The target is a DUF1059 domain-containing protein from Actinomycetota, possibly a single domain of it: MSPDGDAPKELEFHYVLDCPCGTTLTGDTEDDIVDVSFAHLREKHPDMADDYERDHILFMARRVVKR

The starting binder is a nanobody: EVQLVESGGGLVQPGGSLRLSCAASGRTVSDLDMAWFRQAPGQEREFVAGISSDLDTILYADSVRGRFTNSRDNSKNTLYLQMNSLRAEDTAVYYCAAAEPSVLGNPLSTSFYDYWGQGTLVTVSS

The site on the target combines strand residues Val16 to Cys19, Arg62 and Arg63, helical residues His40, Leu41 and Asp55 to Met60, and loop residues Pro20, Tyr52 and Ala61. Numbering is sequential along each chain, with no antibody scheme, and every mutation is in the binder. All structures and outcomes here are computed, so experiments could tell a different story.

Where does p.Ser102Gly, in CDR3, stand relative to the starting design?

It is far ahead in predicted binding and becomes the running best. Serine's side-chain contact with target Arg62 goes, while the backbone hydrogen bonds to target Asp18 and Met60 remain. Glycine may let the loop settle more comfortably against the target's backbone.

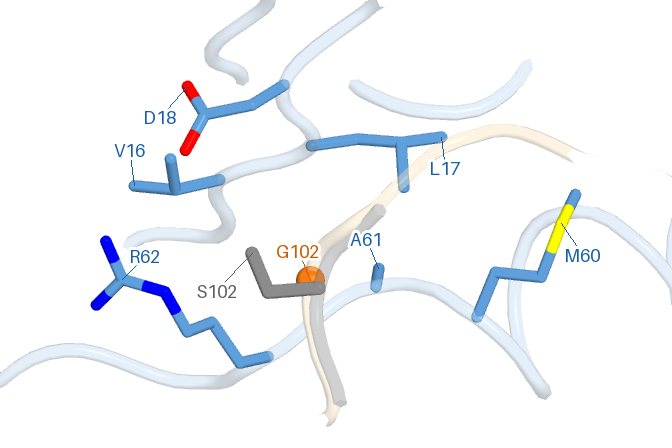
Binder p.Ser102Gly near target Asp18, Met60 and Arg62, with the old side chain gray, the new one orange and target residues blue. Here and below, any dashes link polar atoms that lie close in one sampled model; the discussion ignores those that don't recur across predictions.

Is it fair to claim that p.Gly105Leu with p.Phe112Ile, both in CDR3, beats the running best?

No, the pair is predicted to bind worse. Leu105 touches target Pro20 but loses glycine's backbone hydrogen bond to target Tyr52, which binder Asn106 picks up. Ile112 still meets target Met60, though binder Leu104 no longer does. Neither mutation can be blamed alone.

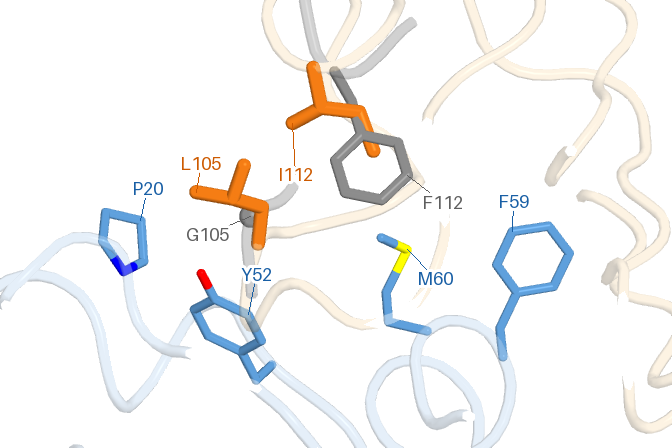
Binder p.Gly105Leu and p.Phe112Ile with target Pro20, Tyr52, Phe59 and Met60.

What happens to binding with p.Leu59Ile in CDR2?

Predicted binding stays put, and leucine is kept. Isoleucine retains target Asp55 and Phe59 but lets go of His56, suggesting that this last contact is dispensable.

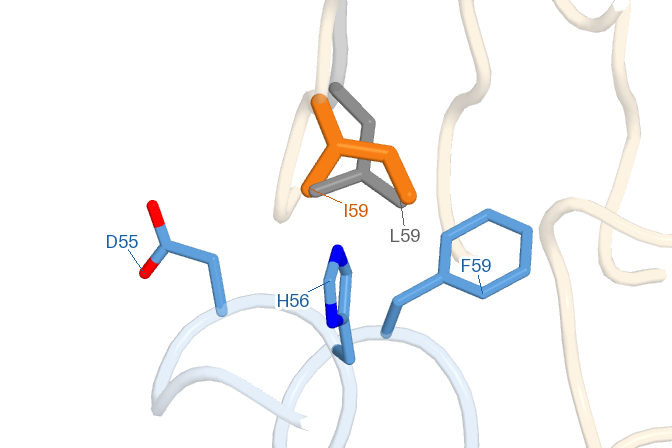
Binder p.Leu59Ile with target Asp55, His56 and Phe59.

How does p.Gly105Asp compare with the running best?

It falls far behind in the predictions. Glycine's backbone bonds to target Tyr52, whereas the aspartate variant cannot be placed reliably. This turn may have little room for a side chain, particularly a charged one.

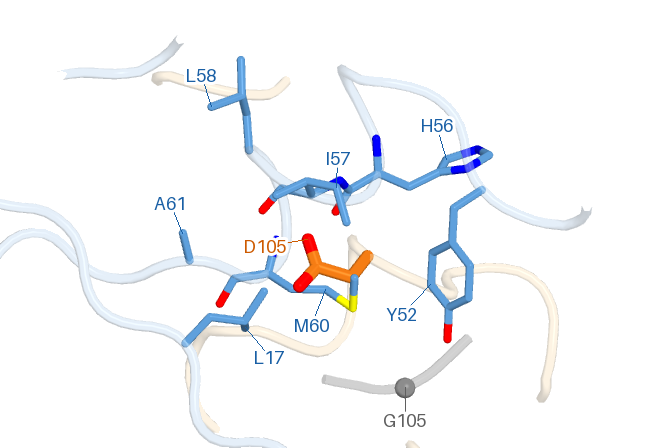
Binder p.Gly105Asp laid onto the earlier design's pose, near target Tyr52, His56 and Met60.

Would you agree that p.Pro101Phe, in CDR3, makes a better binder?

No, it is expected to bind worse. Proline only grazes target Met60 and Arg62. Phenylalanine's backbone bonds to that arginine, which also gains a salt bridge with binder Asp33, but binder Gly102 loses its hydrogen bond to target Met60. That backbone pairing may be worth more than the additions.

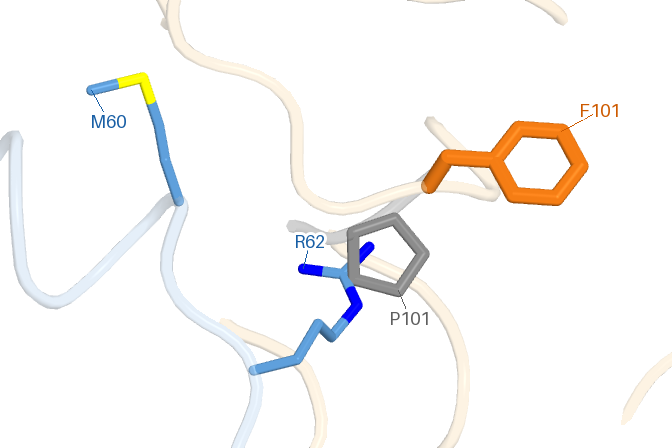
Binder p.Pro101Phe with target Met60 and Arg62.

What does p.Leu104Tyr do at the tip of CDR3?

Predicted binding drops sharply. Leucine nestles among target Leu17, Cys19 and Met60 while its backbone pairs with target Asp18. With tyrosine, no dependable complex emerges, perhaps because its ring and hydroxyl fit this nonpolar pocket poorly.

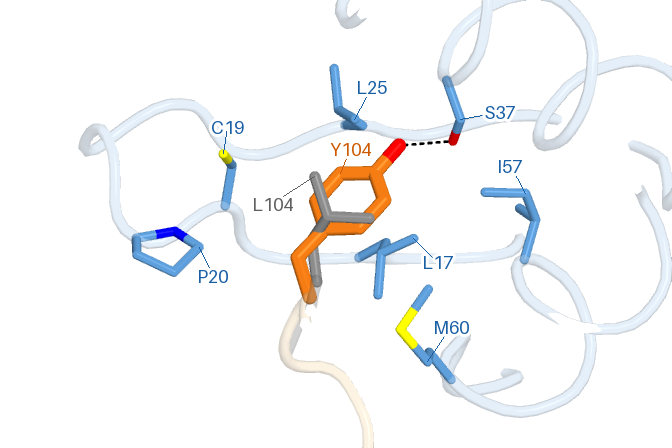
Binder p.Leu104Tyr among target Leu17, Cys19, Ile57 and Met60.

Where does a round combining p.Asp33Ile in CDR1 and p.Gly50Asp in CDR2 land?

It lands behind the running best in modelled binding. Position 33 touches target Phe59 before and after, and Asp50 presses against the ring that glycine only brushed. Binder Leu55 loses target Tyr15, and binder Leu59 loses target Asp55. A carboxylate beside an aromatic face could be costly, but this round cannot separate the mutations.

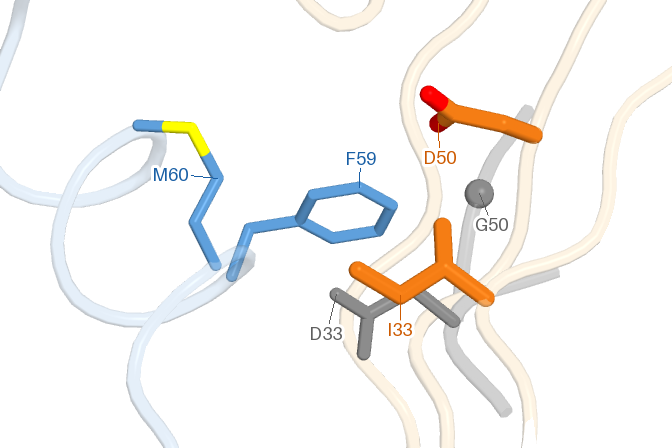
Binder p.Asp33Ile and p.Gly50Asp with target Phe59 and Met60.

Does p.Leu59Tyr improve on the running best?

No, it is predicted to bind worse. Tyrosine touches and hydrogen-bonds to target His56 but gives up target Asp55 and Phe59. Isoleucine keeps those and holds level, so covering them appears to matter more.

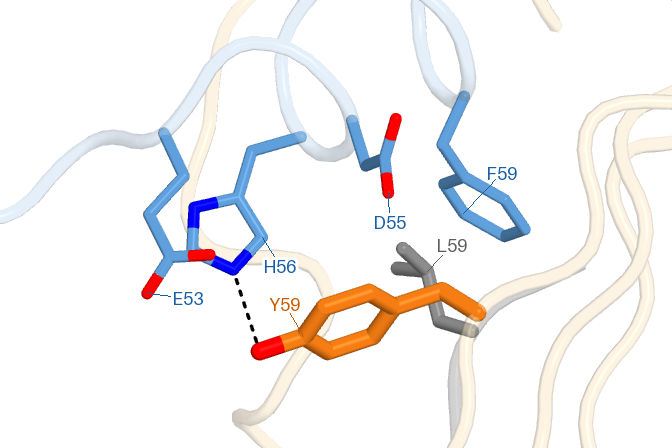
Binder p.Leu59Tyr with target Asp55, His56 and Phe59.

What if p.Thr57Ile is introduced in CDR2?

Expected binding is about the same, and threonine stays. Both branched side chains lie against target Asp55, Leu58 and Phe59, so shape may count for more than the hydroxyl.

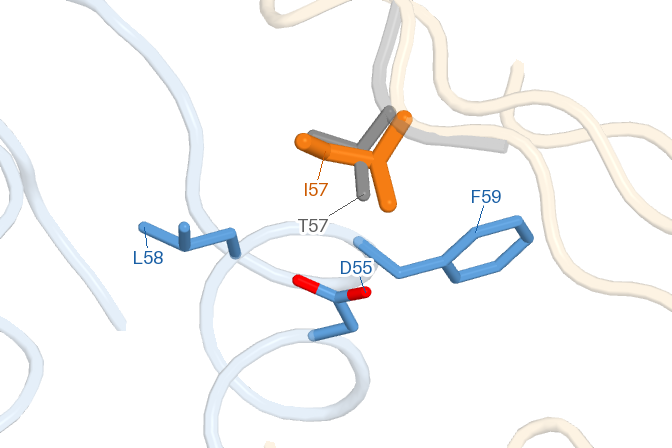
Binder p.Thr57Ile with target Asp55, Leu58 and Phe59.

How does p.Gly102His fare against the running best?

It trails far behind in predicted binding. Histidine merely skims target Leu17 and Met60, and glycine's backbone bonds to target Asp18 and Met60 disappear. The ring probably pushes the backbones apart, and a new hydrogen bond from binder Thr57 to target Leu58 does not compensate.

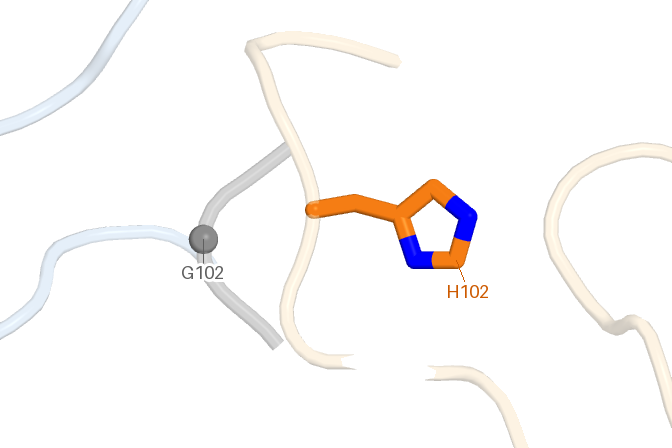
Binder p.Gly102His, with the old binder laid onto the new pose and no target residue close enough to draw.

Is the p.Leu104Ala variant the better binder?

No, the model has it binding worse. Alanine keeps the backbone pairing with target Asp18 and the contact with Leu17, but no longer reaches target Cys19 or Met60. It likely leaves the pocket underfilled.

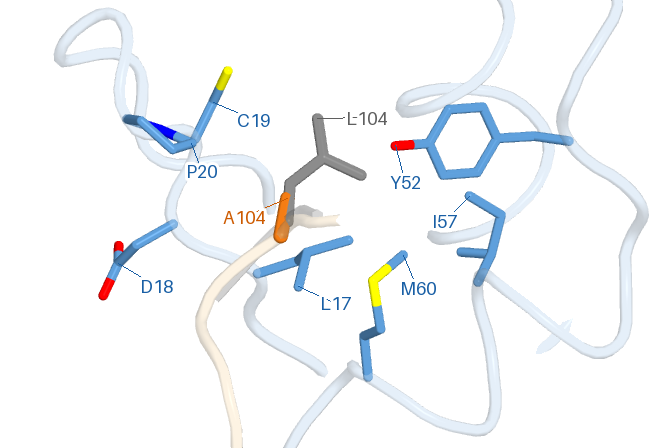
Binder p.Leu104Ala with target Leu17, Asp18, Cys19 and Met60.

What happens when p.Leu59Thr and p.Gly102Leu come together?

Predicted binding falls steeply, with no trustworthy arrangement of the chains. The mutations disturb both the CDR2 contact with target Asp55, His56 and Phe59 and the CDR3 backbone pairing. Crowding at 102 would fit the histidine result, but threonine's share is unknown.

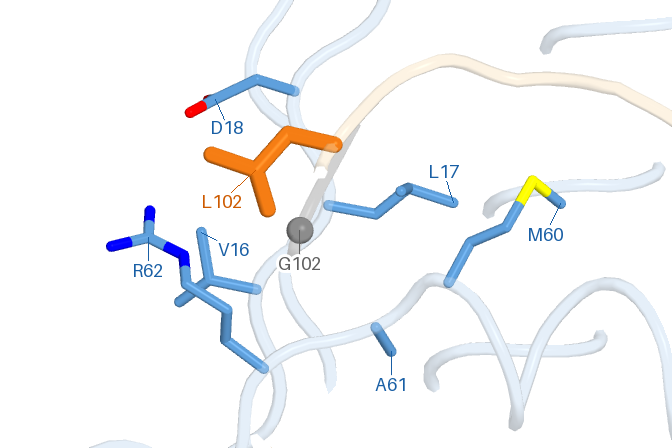
Binder p.Gly102Leu with target Asp18, Met60 and Arg62.

Where does p.Ser52Leu, in CDR2, stand?

It is predicted to be far behind the running best. Serine rests against target Phe59, while the leucine variant finds no convincing placement. Leucine normally suits an aromatic neighbour, so space is the likely problem.

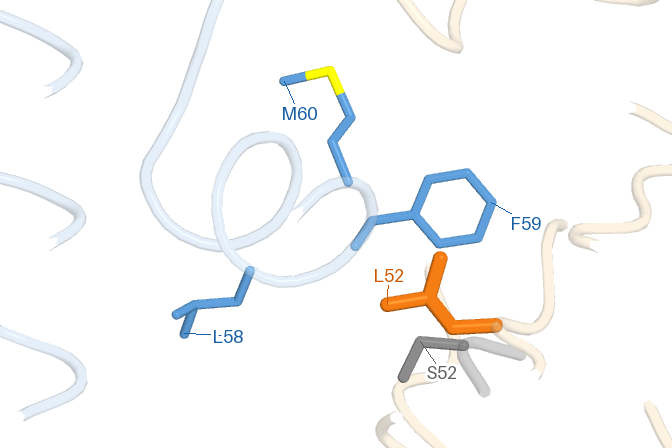
Binder p.Ser52Leu with target Leu58, Phe59 and Met60.

Can p.Val103Pro, in CDR3, be called an improvement?

No, computed binding is worse. Proline keeps valine's contact with target Pro20 and adds Asp18, but binder Gly102 loses its backbone bonds to target Asp18 and Met60. The rigid ring may bend the loop out of register.

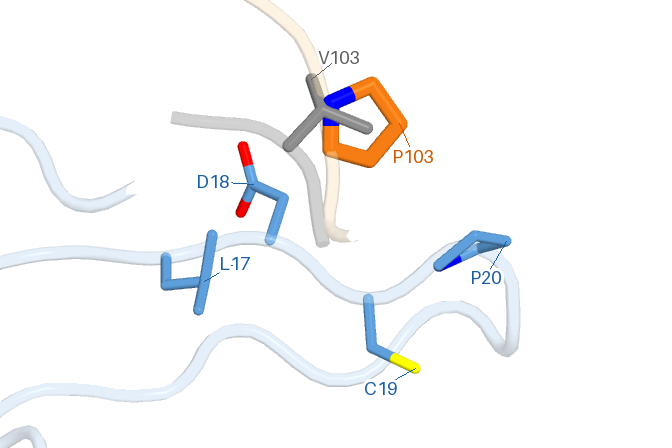
Binder p.Val103Pro with target Asp18, Cys19 and Pro20.

What follows from p.Leu55Gly in CDR2 together with p.Phe112Tyr in CDR3?

Predicted binding increases, and both mutations join the running best. Glycine gives up leucine's contacts with target Tyr15 and Leu58, while binder Asp56 gains a salt bridge to target Arg63. Tyrosine meets target Met60 as phenylalanine did. A more flexible CDR2 may permit the bridge, though neither mutation is tested alone.

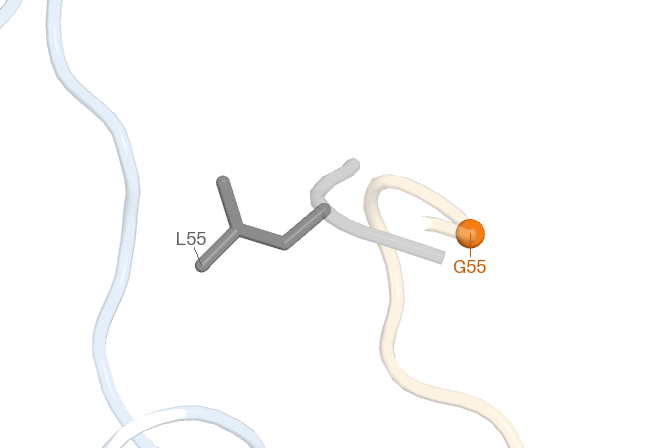
Binder p.Leu55Gly, with the old binder laid onto the new pose and no target residue close enough to draw.

How does p.Tyr112Ile compare with this running best?

It comes out behind in predicted binding. Isoleucine still touches target Met60, but binder Leu104 loses target Tyr52 and Met60, and binder Gly105 loses its bond to target Tyr52. The aromatic ring may brace the CDR3 tip.

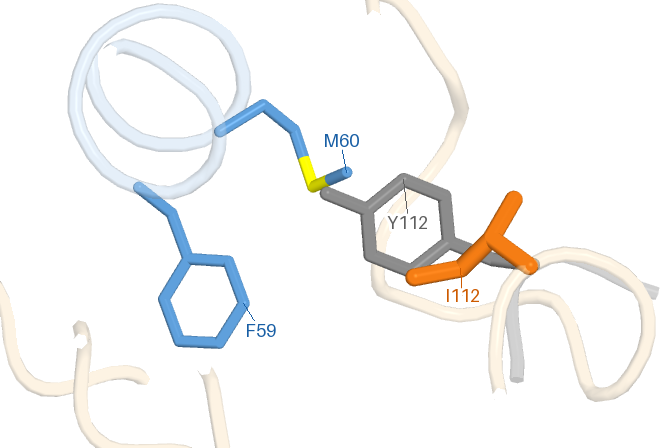
Binder p.Tyr112Ile with target Phe59 and Met60.

Does p.Asp33Ile on its own make a better binder?

Yes, it is predicted to bind better and is carried forward. Isoleucine keeps target Phe59 and adds Met60, replacing a charge with a nonpolar group beside a greasy surface. Binder Asp54 gains a salt bridge to target Arg63, although binder Val103 and Pro107 lose target Pro20 and His56, respectively. This casts suspicion on Asp50 in the earlier pair, though the background has since changed.

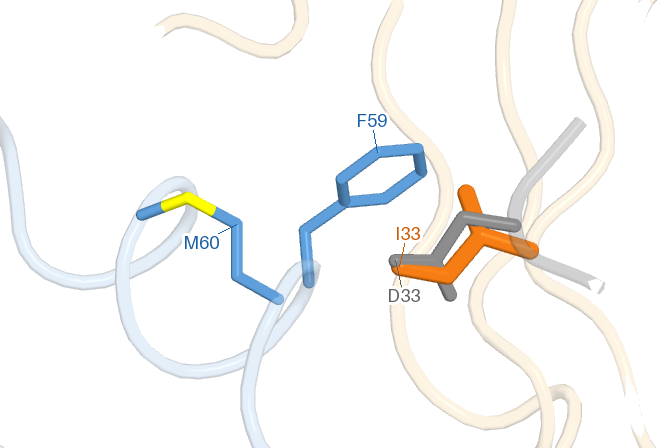
Binder p.Asp33Ile with target Phe59 and Met60.

What does p.Leu104Thr do to binding?

It brings a large predicted decrease. Threonine holds on to target Leu17, Cys19 and the backbone of Asp18, but loses target Tyr52 and Met60. It seems too short and polar for the pocket.

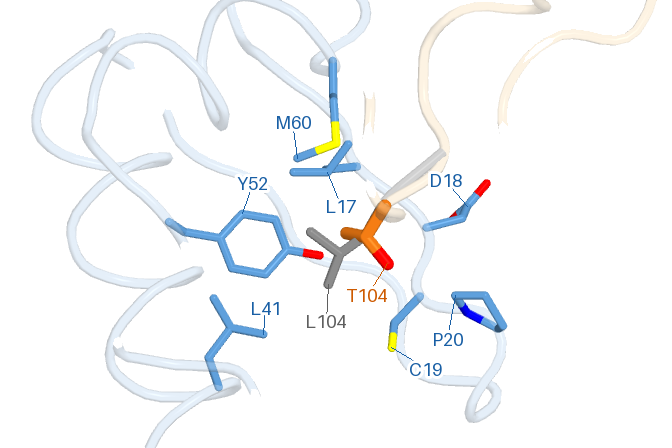
Binder p.Leu104Thr with target Leu17, Cys19, Tyr52 and Met60.

Where does p.Pro101Gly stand against the running best?

It is behind in modelled binding. Proline now leans on target Arg62, which glycine scarcely reaches, and binder Asp54 and Asp56 lose their salt bridges to target Arg63. Since phenylalanine also fares worse, proline's rigidity may help position the interface.

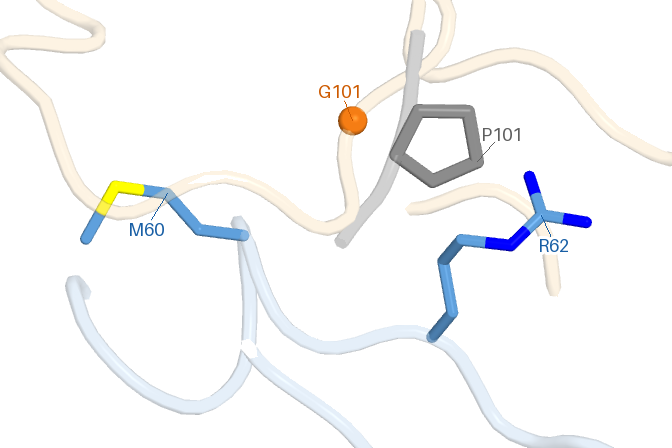
Binder p.Pro101Gly with target Met60 and Arg62.

The best design overall carries p.Asp33Ile, p.Leu55Gly, p.Ser102Gly and p.Phe112Tyr, and is predicted to bind far better than the start, with a confidently modelled interface: EVQLVESGGGLVQPGGSLRLSCAASGRTVSDLIMAWFRQAPGQEREFVAGISSDGDTILYADSVRGRFTNSRDNSKNTLYLQMNSLRAEDTAVYYCAAAEPGVLGNPLSTSYYDYWGQGTLVTVSS

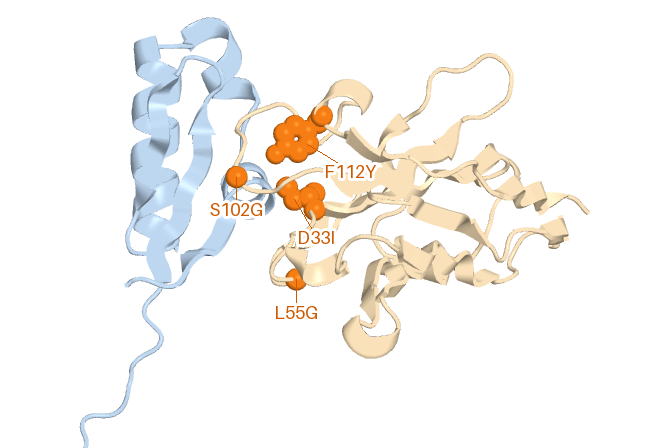
The final complex, with the target pale blue, the binder pale orange and side chains that differ from the start as orange spheres.

So what does this target want from a binder?

The predictions favor a CDR3 that pairs backbone to backbone with target Asp18 and Met60. That calls for binder Gly102, flanked by Pro101 and Val103, with Leu104 filling the nonpolar pocket and Gly105 bonding to target Tyr52.

Around target Phe59 and Met60, they favor binder Ile33, Pro107 and an aromatic residue at 112, with a small Ser52. Threonine or isoleucine serves at 57, and leucine or isoleucine at 59. At the edge, binder Asp54 and Asp56 complement target Arg63, possibly helped by Gly55 between them.

The predictions disfavor bulk at binder positions 52 and 102, aspartate at 105, tyrosine at 59, proline at 103, and smaller or more polar replacements for Leu104. Added contacts do not pay off in these models when they cost the CDR3 backbone pairing.